The starting design was a 68-residue minibinder, modelled with its third and fourth helices lying against a largely helical surface of its target, a GNAT family acetyltransferase from Gammaproteobacteria. All structures and binding outcomes here were computed predictions, with no experimental measurement behind them.

Target sequence: MEKSLNEIRVEYICVNYQSDITYLGQKAFDCGNHVINRYVRSSLKSNVANGNCVAKALIDAETGELLGVCSFTGYSLAKSRLSGVLSGSMPSDLSVIRLVMLGVSVKHQKKGYGHILMREFLEHAIKVHQVMPIKGIFLDADPDAVAFYILLGFVELGTPASNGTTPMFLKIQDLLAAIPY

Starting binder sequence: MKRLDFKFSDEDVERLKADGYSDPEIALMLLQSGDYEKVAELVKSSDQPAEVIKVSILYLFDGGFADN

Structure prediction before any mutation:
């Protein structure tokens, strides 16, 4: 008798996105969000090639299909935007990492891939902090993702913008404190 | 998102508190059922928000989430 393998099988490989590779399905990528779709289809490759961001991709281990992707970059955030969140003596502009976008193909949703990308991103952010200190992680959250970021310890920096997104921030020290040795 | 549509009611959460479960323990139960909205509410209302957040981050790192 065999166990169910669908929850313990390795279905994917997480890779650093390479701009000189054409990933299967990228040109028709559809995560259900038009802004993210256009970014992945039309902007991601050139932004990585030009050194404007780094990206991580989930690739189907058997087919090579692009399952999901996130991109992030170093970002300078005015300290006034973090009033009440950070304390102590600080320069006027703070080094953070911005999660620019994260998308999972609608064909492959409900398999935890978005959460895998988030974990990979947070691990990357911790490693960056070990080499060169950052204050934390900044993102603009879609309305349906705000609760998810709150439960991870992100705080809202203001009310939603006109496009509906909410600026949110996670202090690096709160992330580090949550992960014991 | 396709998952079992099961969510804890506010009454269920209050019953768990009355039975002596801590906010971090309740948070884990909510995470396992996919009630992320209630976990976020618990982060905002708890007298132990850091401990609830720690549960959520560890759940993510252990690969516990089924939905985005």
């Amino acid at each position: 008798m065999e166990k169910s393998l669908n929850e313990i099988r390795v279905e994917y490989i997480c890779v650093n996105y390479q701009s000189d590779i054409t990933y299967l399905g990228q040109k028709a990528f559809d995560c259900g969000n038009h802004v993210i779709n256009r970014y992945v289809r039309s902007s991601l490759k050139s932004n990585v090639a030009n050194g404007n961001c780094v990206a991580k991709a989930l690739i189907d281990a058997e087919t090579g299909e692009l399952l999901g992707v996130c991109s992030f970059t170093g970002y300078s955030l005015a300290k006034s935007r973090l009033s009440g969140v950070l304390s102590g003596s600080m320069p006027s502009d703070l080094s953070v990492i911005r999660l620019v976008m994260l998308g999972v193909s609608v064909k492959h949703q409900k398999k935890g891939y978005g959460h895998i990308l988030m974990r990979e991103f947070l691990e990357h952010a911790i490693k960056v902090h070990q080499v060169m200190p950052i204050k934390g992680i900044f993102l603009d959250a879609d309305p349906d993702a705000v609760a998810f970021y709150i439960l991870l310890g992100f705080v809202e920096l203001g009310t939603p913008a006109s496009n509906g997104t909410t600026p949110m921030f996670l202090k690096i020290q709160d992330l580090l404190a949550a992960i014991p040795y | 998102m396709k998952r079992l549509d099961f969510k804890f009611s506010d009454e269920d959460v209050e019953r768990l508190k009355a039975d002596g479960y801590s906010d971090p323990e309740i948070a884990l139960m909510l995470l396992q059922s996919g009630d992320y909205e209630k976990v976020a509410e618990l982060v905002k209302s708890s007298d132990q928000p850091a401990e609830v957040i720690k549960v959520s981050i560890l759940y993510l790192f252990d690969g516990g989430f089924a939905d985005n």

On binder helix 3, Tyr36 lay against target His115 and Leu151, Val39 against Leu151, Ala40 against Ala147 and Ile150, and Val43 against Ile150. Binder Lys44 also touched target Ile150 and formed a salt bridge with Glu156, while Leu31 reached from binder helix 2 to target Leu151.

On binder helix 4, Ile53 covered target Gly153, and Ser56 rested on target Leu151 and hydrogen-bonded to its backbone. Binder Lys54, Ile57 and Leu58 between them met target Leu152, Leu175, Ala178 and Pro180. Further along, binder Leu60 sat against target His115, Met118, Arg119 and Leu152, and binder Phe61 against target Arg119, Leu122, Glu123 and Ile179. Each trial was compared with the parent sequence, meaning the best design up to that point.

## Trial 1: position 39

Val39 to Ala was predicted to be strongly unfavorable for binding. In helix 3, the alanine still touched target Leu151, as the valine had. Elsewhere, binder Val43 gained a contact with target Leu151, and binder Leu60 lost its contact with target Met118. Removing the valine's methyl groups may have loosened the packing around that leucine or within the binder, although the contacts alone did not explain so large a loss. Val39 was kept.

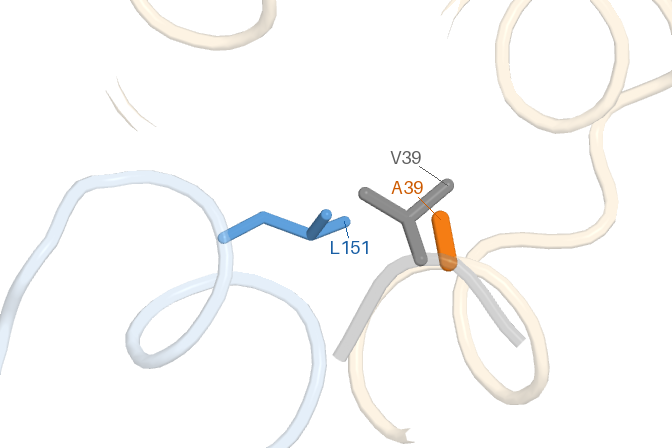
Val39 to Ala beside target Leu151, with the old side chain in gray, the new one in orange and the target residue in blue. Each close-up shows one of several predicted models, with close polar atoms joined by dashes; only those that persist from model to model count as bonds in the text.

## Trial 2: positions 36 and 66

Following Tyr36 to Ile and Ala66 to Glu, predicted affinity increased over that of the parent sequence. In helix 3, Tyr36 had touched target His115 and Leu151, whereas Ile36 lay on a nonpolar patch made of target Ala147, Phe148 and Leu151. In the binder's C-terminal loop, Ala66 had made no lasting contact, but Glu66 leaned on target Ile116 and formed a salt bridge with target Arg119. Binder Lys54 also picked up target Ala177, while binder Leu31 and Leu60 lost touch with target Leu151 and Met118, respectively.

Both a better hydrophobic fit and the new charge pair were plausible sources of the gain, and the trial could not separate them. Both edits were carried forward.

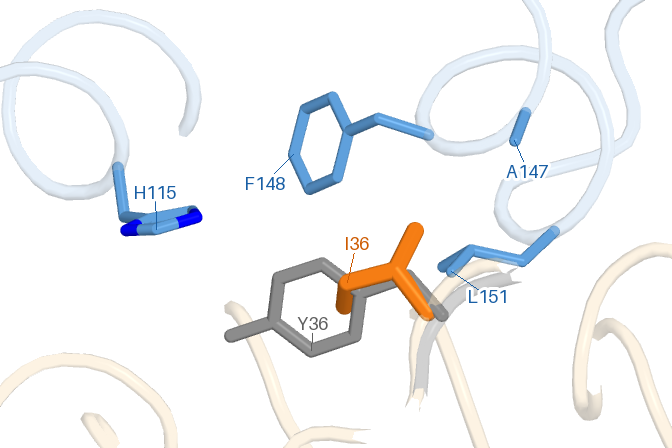
Tyr36 to Ile, with target His115, Ala147, Phe148 and Leu151.

## Trial 3: position 47

In terms of predicted binding, Asp47 to Ser was neither a gain nor a loss relative to the parent sequence. The position lay in the loop between binder helices 3 and 4, where neither side chain held a contact with the target. The negative charge there appeared dispensable, and the edit was not adopted.

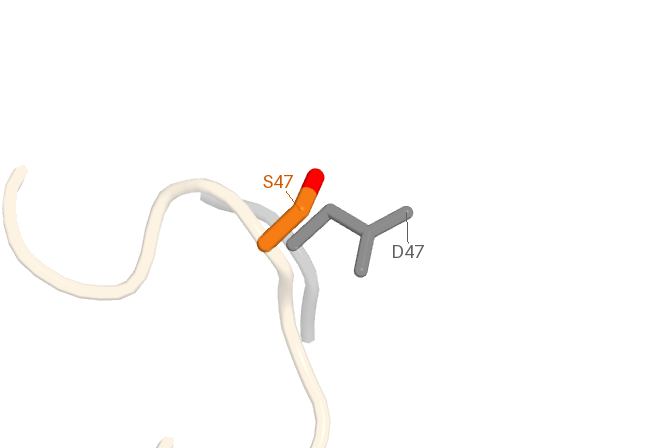
Asp47 to Ser, with no target residue near enough to be drawn.

## Trial 4: positions 36 and 37

For the variant with Ile36 to Val and Glu37 to Lys, modelled binding persisted essentially unchanged. Val36 met the same target residues as Ile36, namely Ala147, Phe148 and Leu151, suggesting that a slightly smaller branched side chain could cover this patch. Next to it in helix 3, residue 37 only grazed target Ala147 with either charge. The parent sequence retained Ile36 and Glu37.

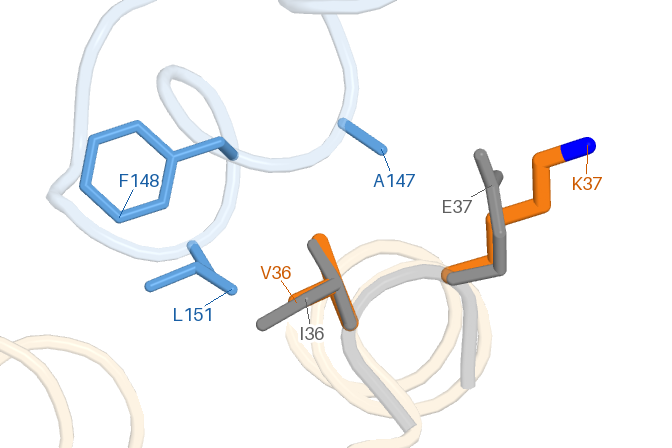
Ile36 to Val and Glu37 to Lys, with target Ala147, Phe148 and Leu151.

## Trial 5: position 6

The computed effect of Phe6 to Glu was favorable for binding. This residue lay in the binder's N-terminal loop and had no stable contact with the target before or after, so the contacts did not explain the gain. Replacing an aromatic ring with a charged group may have suited a loop exposed to water, but that was conjecture. Glu6 joined Ile36 and Glu66 in the parent sequence.

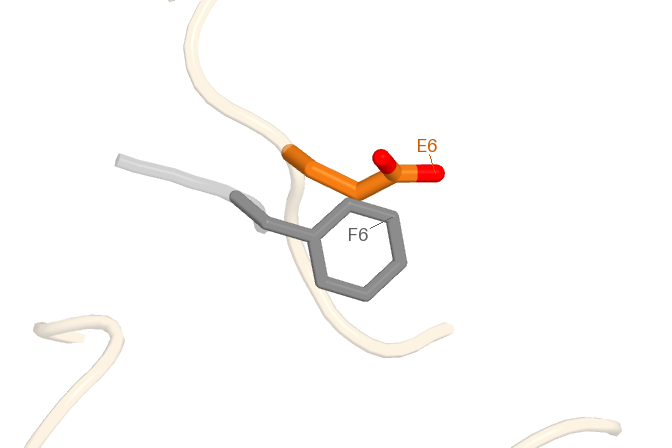
Phe6 to Glu, with no target residue within drawing range.

## Trial 6: positions 8 and 9

After Phe8 to Tyr and Ser9 to Thr, predicted affinity was maintained at about the level of the parent sequence. The edits added a hydroxyl and a methyl group, respectively, to the binder's N-terminal loop. Neither position engaged the target consistently in either form, and neither edit was kept.

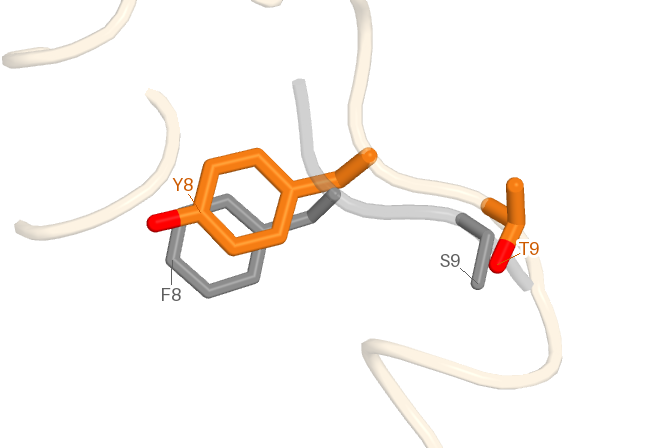
Phe8 to Tyr and Ser9 to Thr, with no target residue close enough to show.

## Trial 7: position 65

In terms of modelled binding, Phe65 to Tyr was a step backward. In the parent sequence, this residue of the C-terminal loop rested against target His115 and Phe148. Tyrosine preserved those contacts and added a backbone hydrogen bond to His115, so no lost contact accounted for the result. One possibility was that its hydroxyl was costly to place near a mostly nonpolar surface. Phe65 stayed.

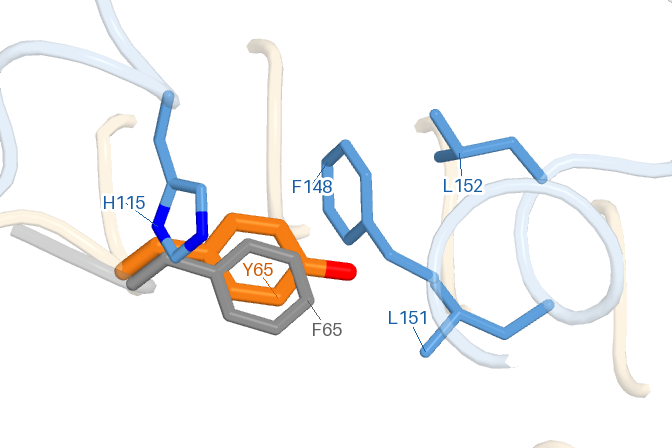
Phe65 to Tyr, with target His115, Phe148, Leu151 and Leu152.

## Trial 8: position 9

With Ser9 to Thr alone, binding was expected to remain about the same. Neither small polar residue formed a lasting contact from this loop to the target, in keeping with the paired edits of trial 6. The parent sequence kept Ser9.

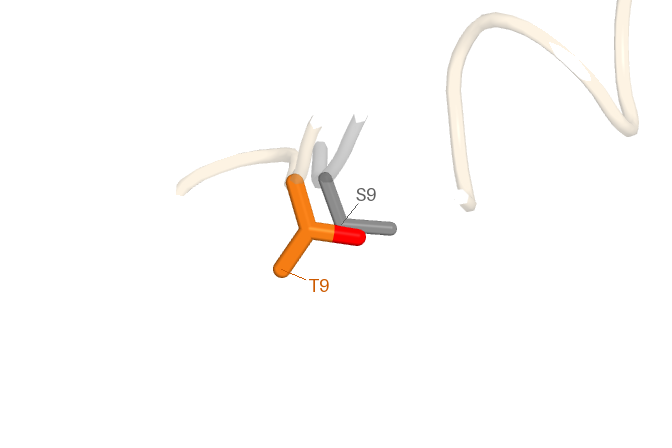
Ser9 to Thr, too far from the target for any of its residues to be drawn.

## Trial 9: positions 43 and 60

Val43 to Phe together with Leu60 to Asp was predicted to be highly unfavorable for binding. In the parent sequence, Val43 of helix 3 touched target Ile150, and Leu60 of helix 4 lay against target His115, Arg119 and Leu152. The variant could not be placed reliably on the target, so its contacts were unknown.

Aspartate may have put a charge where a leucine had been sheltered from water, a cost that the nearby arginine need not repay. Phenylalanine may also have been too bulky for the valine's space. Neither edit could be blamed individually, and both were discarded.

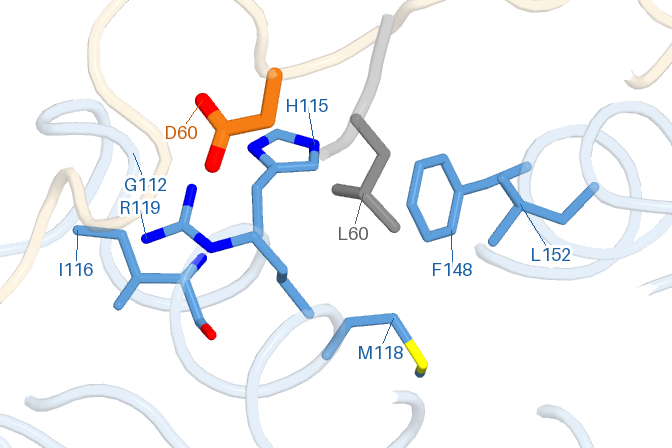
Leu60 to Asp, with the variant laid onto the earlier design's pose beside target Gly112, His115, Ile116, Met118, Arg119, Phe148 and Leu152.

## Trial 10: position 8

Following Phe8 to Tyr alone, computed affinity held level with that of the parent sequence. Neither ring settled against the target from this loop. Together with trial 8, this indicated that the result of trial 6 had not concealed opposing effects. Phe8 was retained.

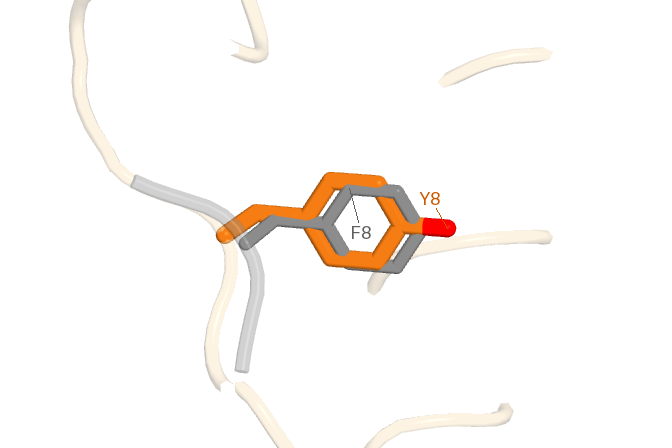
Phe8 to Tyr, with no target residue near enough to appear.

## Trial 11: position 61

For predicted binding, Phe61 to Gln was a large step backward from the parent sequence. From helix 4, the phenylalanine had spanned target Arg119, Leu122, Glu123 and Ile179, whereas glutamine reached only Arg119. Binder Ile57 also lost target Leu175, and binder Glu66 lost both its contact with target Ile116 and its salt bridge to Arg119.

New contacts from binder Ile53 to target Leu152 and from binder Phe65 to target Leu151 did not compensate. The large nonpolar ring seemed both to fill its own site and to hold neighboring parts of the interface in place. The edit was dropped.

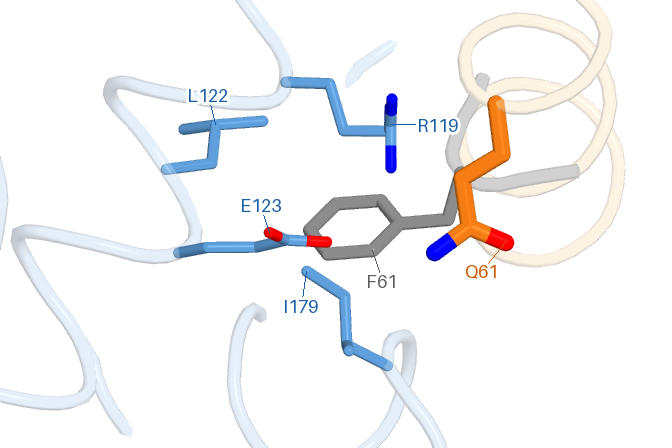
Phe61 to Gln, with target Arg119, Leu122, Glu123 and Ile179.

## Trial 12: positions 5 and 15

For the variant carrying Asp5 to Gly and Arg15 to Gln, binding was predicted to persist much as before. The edits removed a negative charge from the binder's N-terminal loop and a positive one from helix 1. Neither site had a stable contact with the target before or after, and the parent sequence was left as it was.

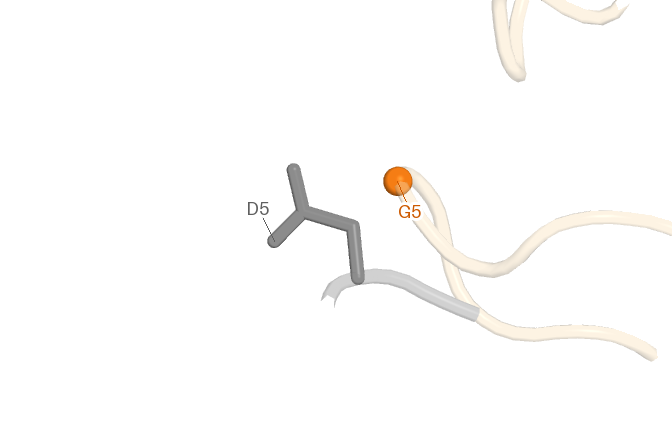
Asp5 to Gly, with the old binder laid onto the new pose and no target residue close enough to draw.

## Trial 13: positions 1 and 47

The modelled effect of Met1 to Pro with Asp47 to Ser was neutral for binding. Both were binder loop positions, and old and new residues alike made no sustained contact with the target. The result agreed with trial 3, and neither edit was carried forward.

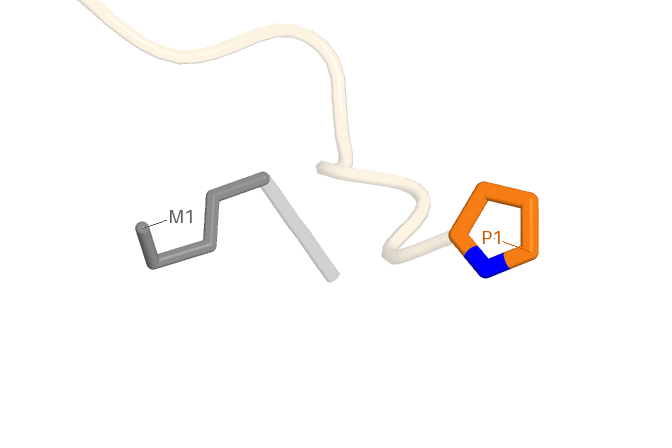
Met1 to Pro, with the old binder superimposed on the new pose and no target residue in drawing range.

## Trial 14: position 5

After Asp5 to Gly alone, predicted affinity stayed close to that of the parent sequence. Glycine allows a loop more freedom, but like the aspartate it had no regular partner on the target, which probably explained the lack of effect here and in trial 12. Asp5 remained.

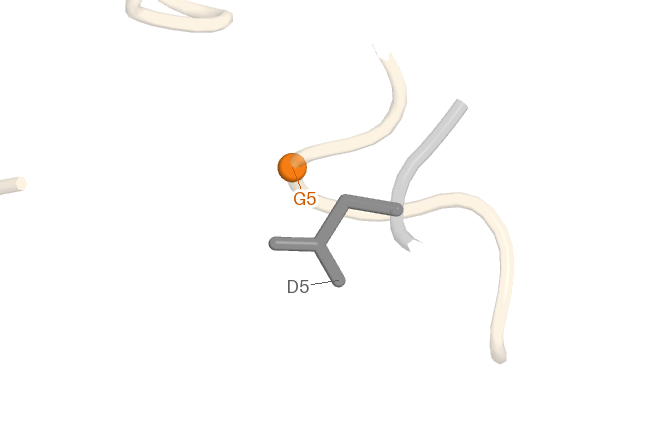
Asp5 to Gly, with no target residue close enough to be included.

## Trial 15: position 67

In terms of computed binding, Asp67 to Asn was neither an advance nor a setback. Although it directly followed Glu66 in the binder's C-terminal loop, residue 67 made no lasting contact with the target as either the acid or the amide. Its charge appeared to matter little, and the edit was not kept.

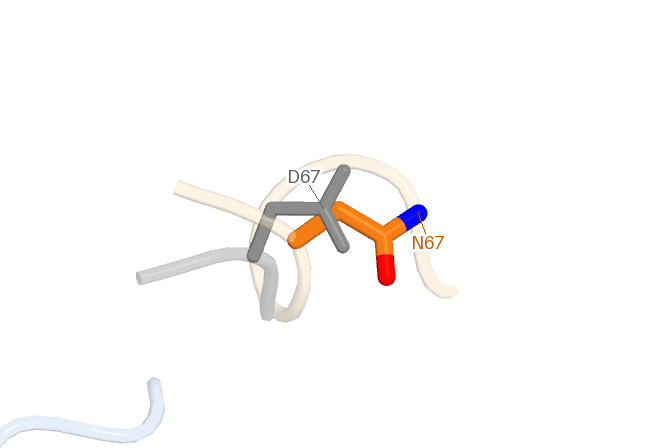
Asp67 to Asn, with no target residue near enough to show.

## The final design and what the target favored

The best design overall carried Phe6 to Glu, Tyr36 to Ile and Ala66 to Glu. It was predicted to bind far better than the starting design, and its interface was modelled with confidence.

Final binder sequence: MKRLDEKFSDEDVERLKADGYSDPEIALMLLQSGDIEKVAELVKSSDQPAEVIKVSILYLFDGGFEDN

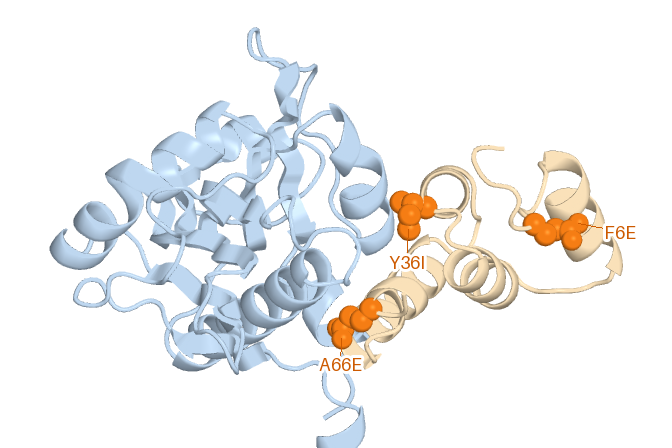
The whole final complex, with the target in pale blue, the binder in pale orange and the side chains that differ from the start as orange spheres.

The predictions favored a mostly hydrophobic face on binder helices 3 and 4. On helix 3, Ile36, Val39, Ala40 and Val43 supplied compact nonpolar side chains to target Ala147, Phe148, Ile150 and Leu151, and valine also appeared acceptable at position 36. On helix 4, Ile53, Ile57, Leu60 and Phe61 supplied larger nonpolar groups, with Phe61 reaching target Leu122 and Ile179. Binder Phe65 extended this face onto target His115 and Phe148.

The favored design also had specific polar partners: binder Ser56 for the backbone of target Leu151, Lys44 for target Glu156, and Glu66 for target Arg119, although Glu66 was only ever introduced alongside Ile36. Edits away from the interface generally made little predicted difference, apart from the unexplained gain with Glu6.

The predictions argued against shrinking binder Val39 to alanine, replacing the Phe61 ring with polar glutamine, adding a hydroxyl to Phe65, or combining a bulky phenylalanine at position 43 with a charged aspartate at position 60.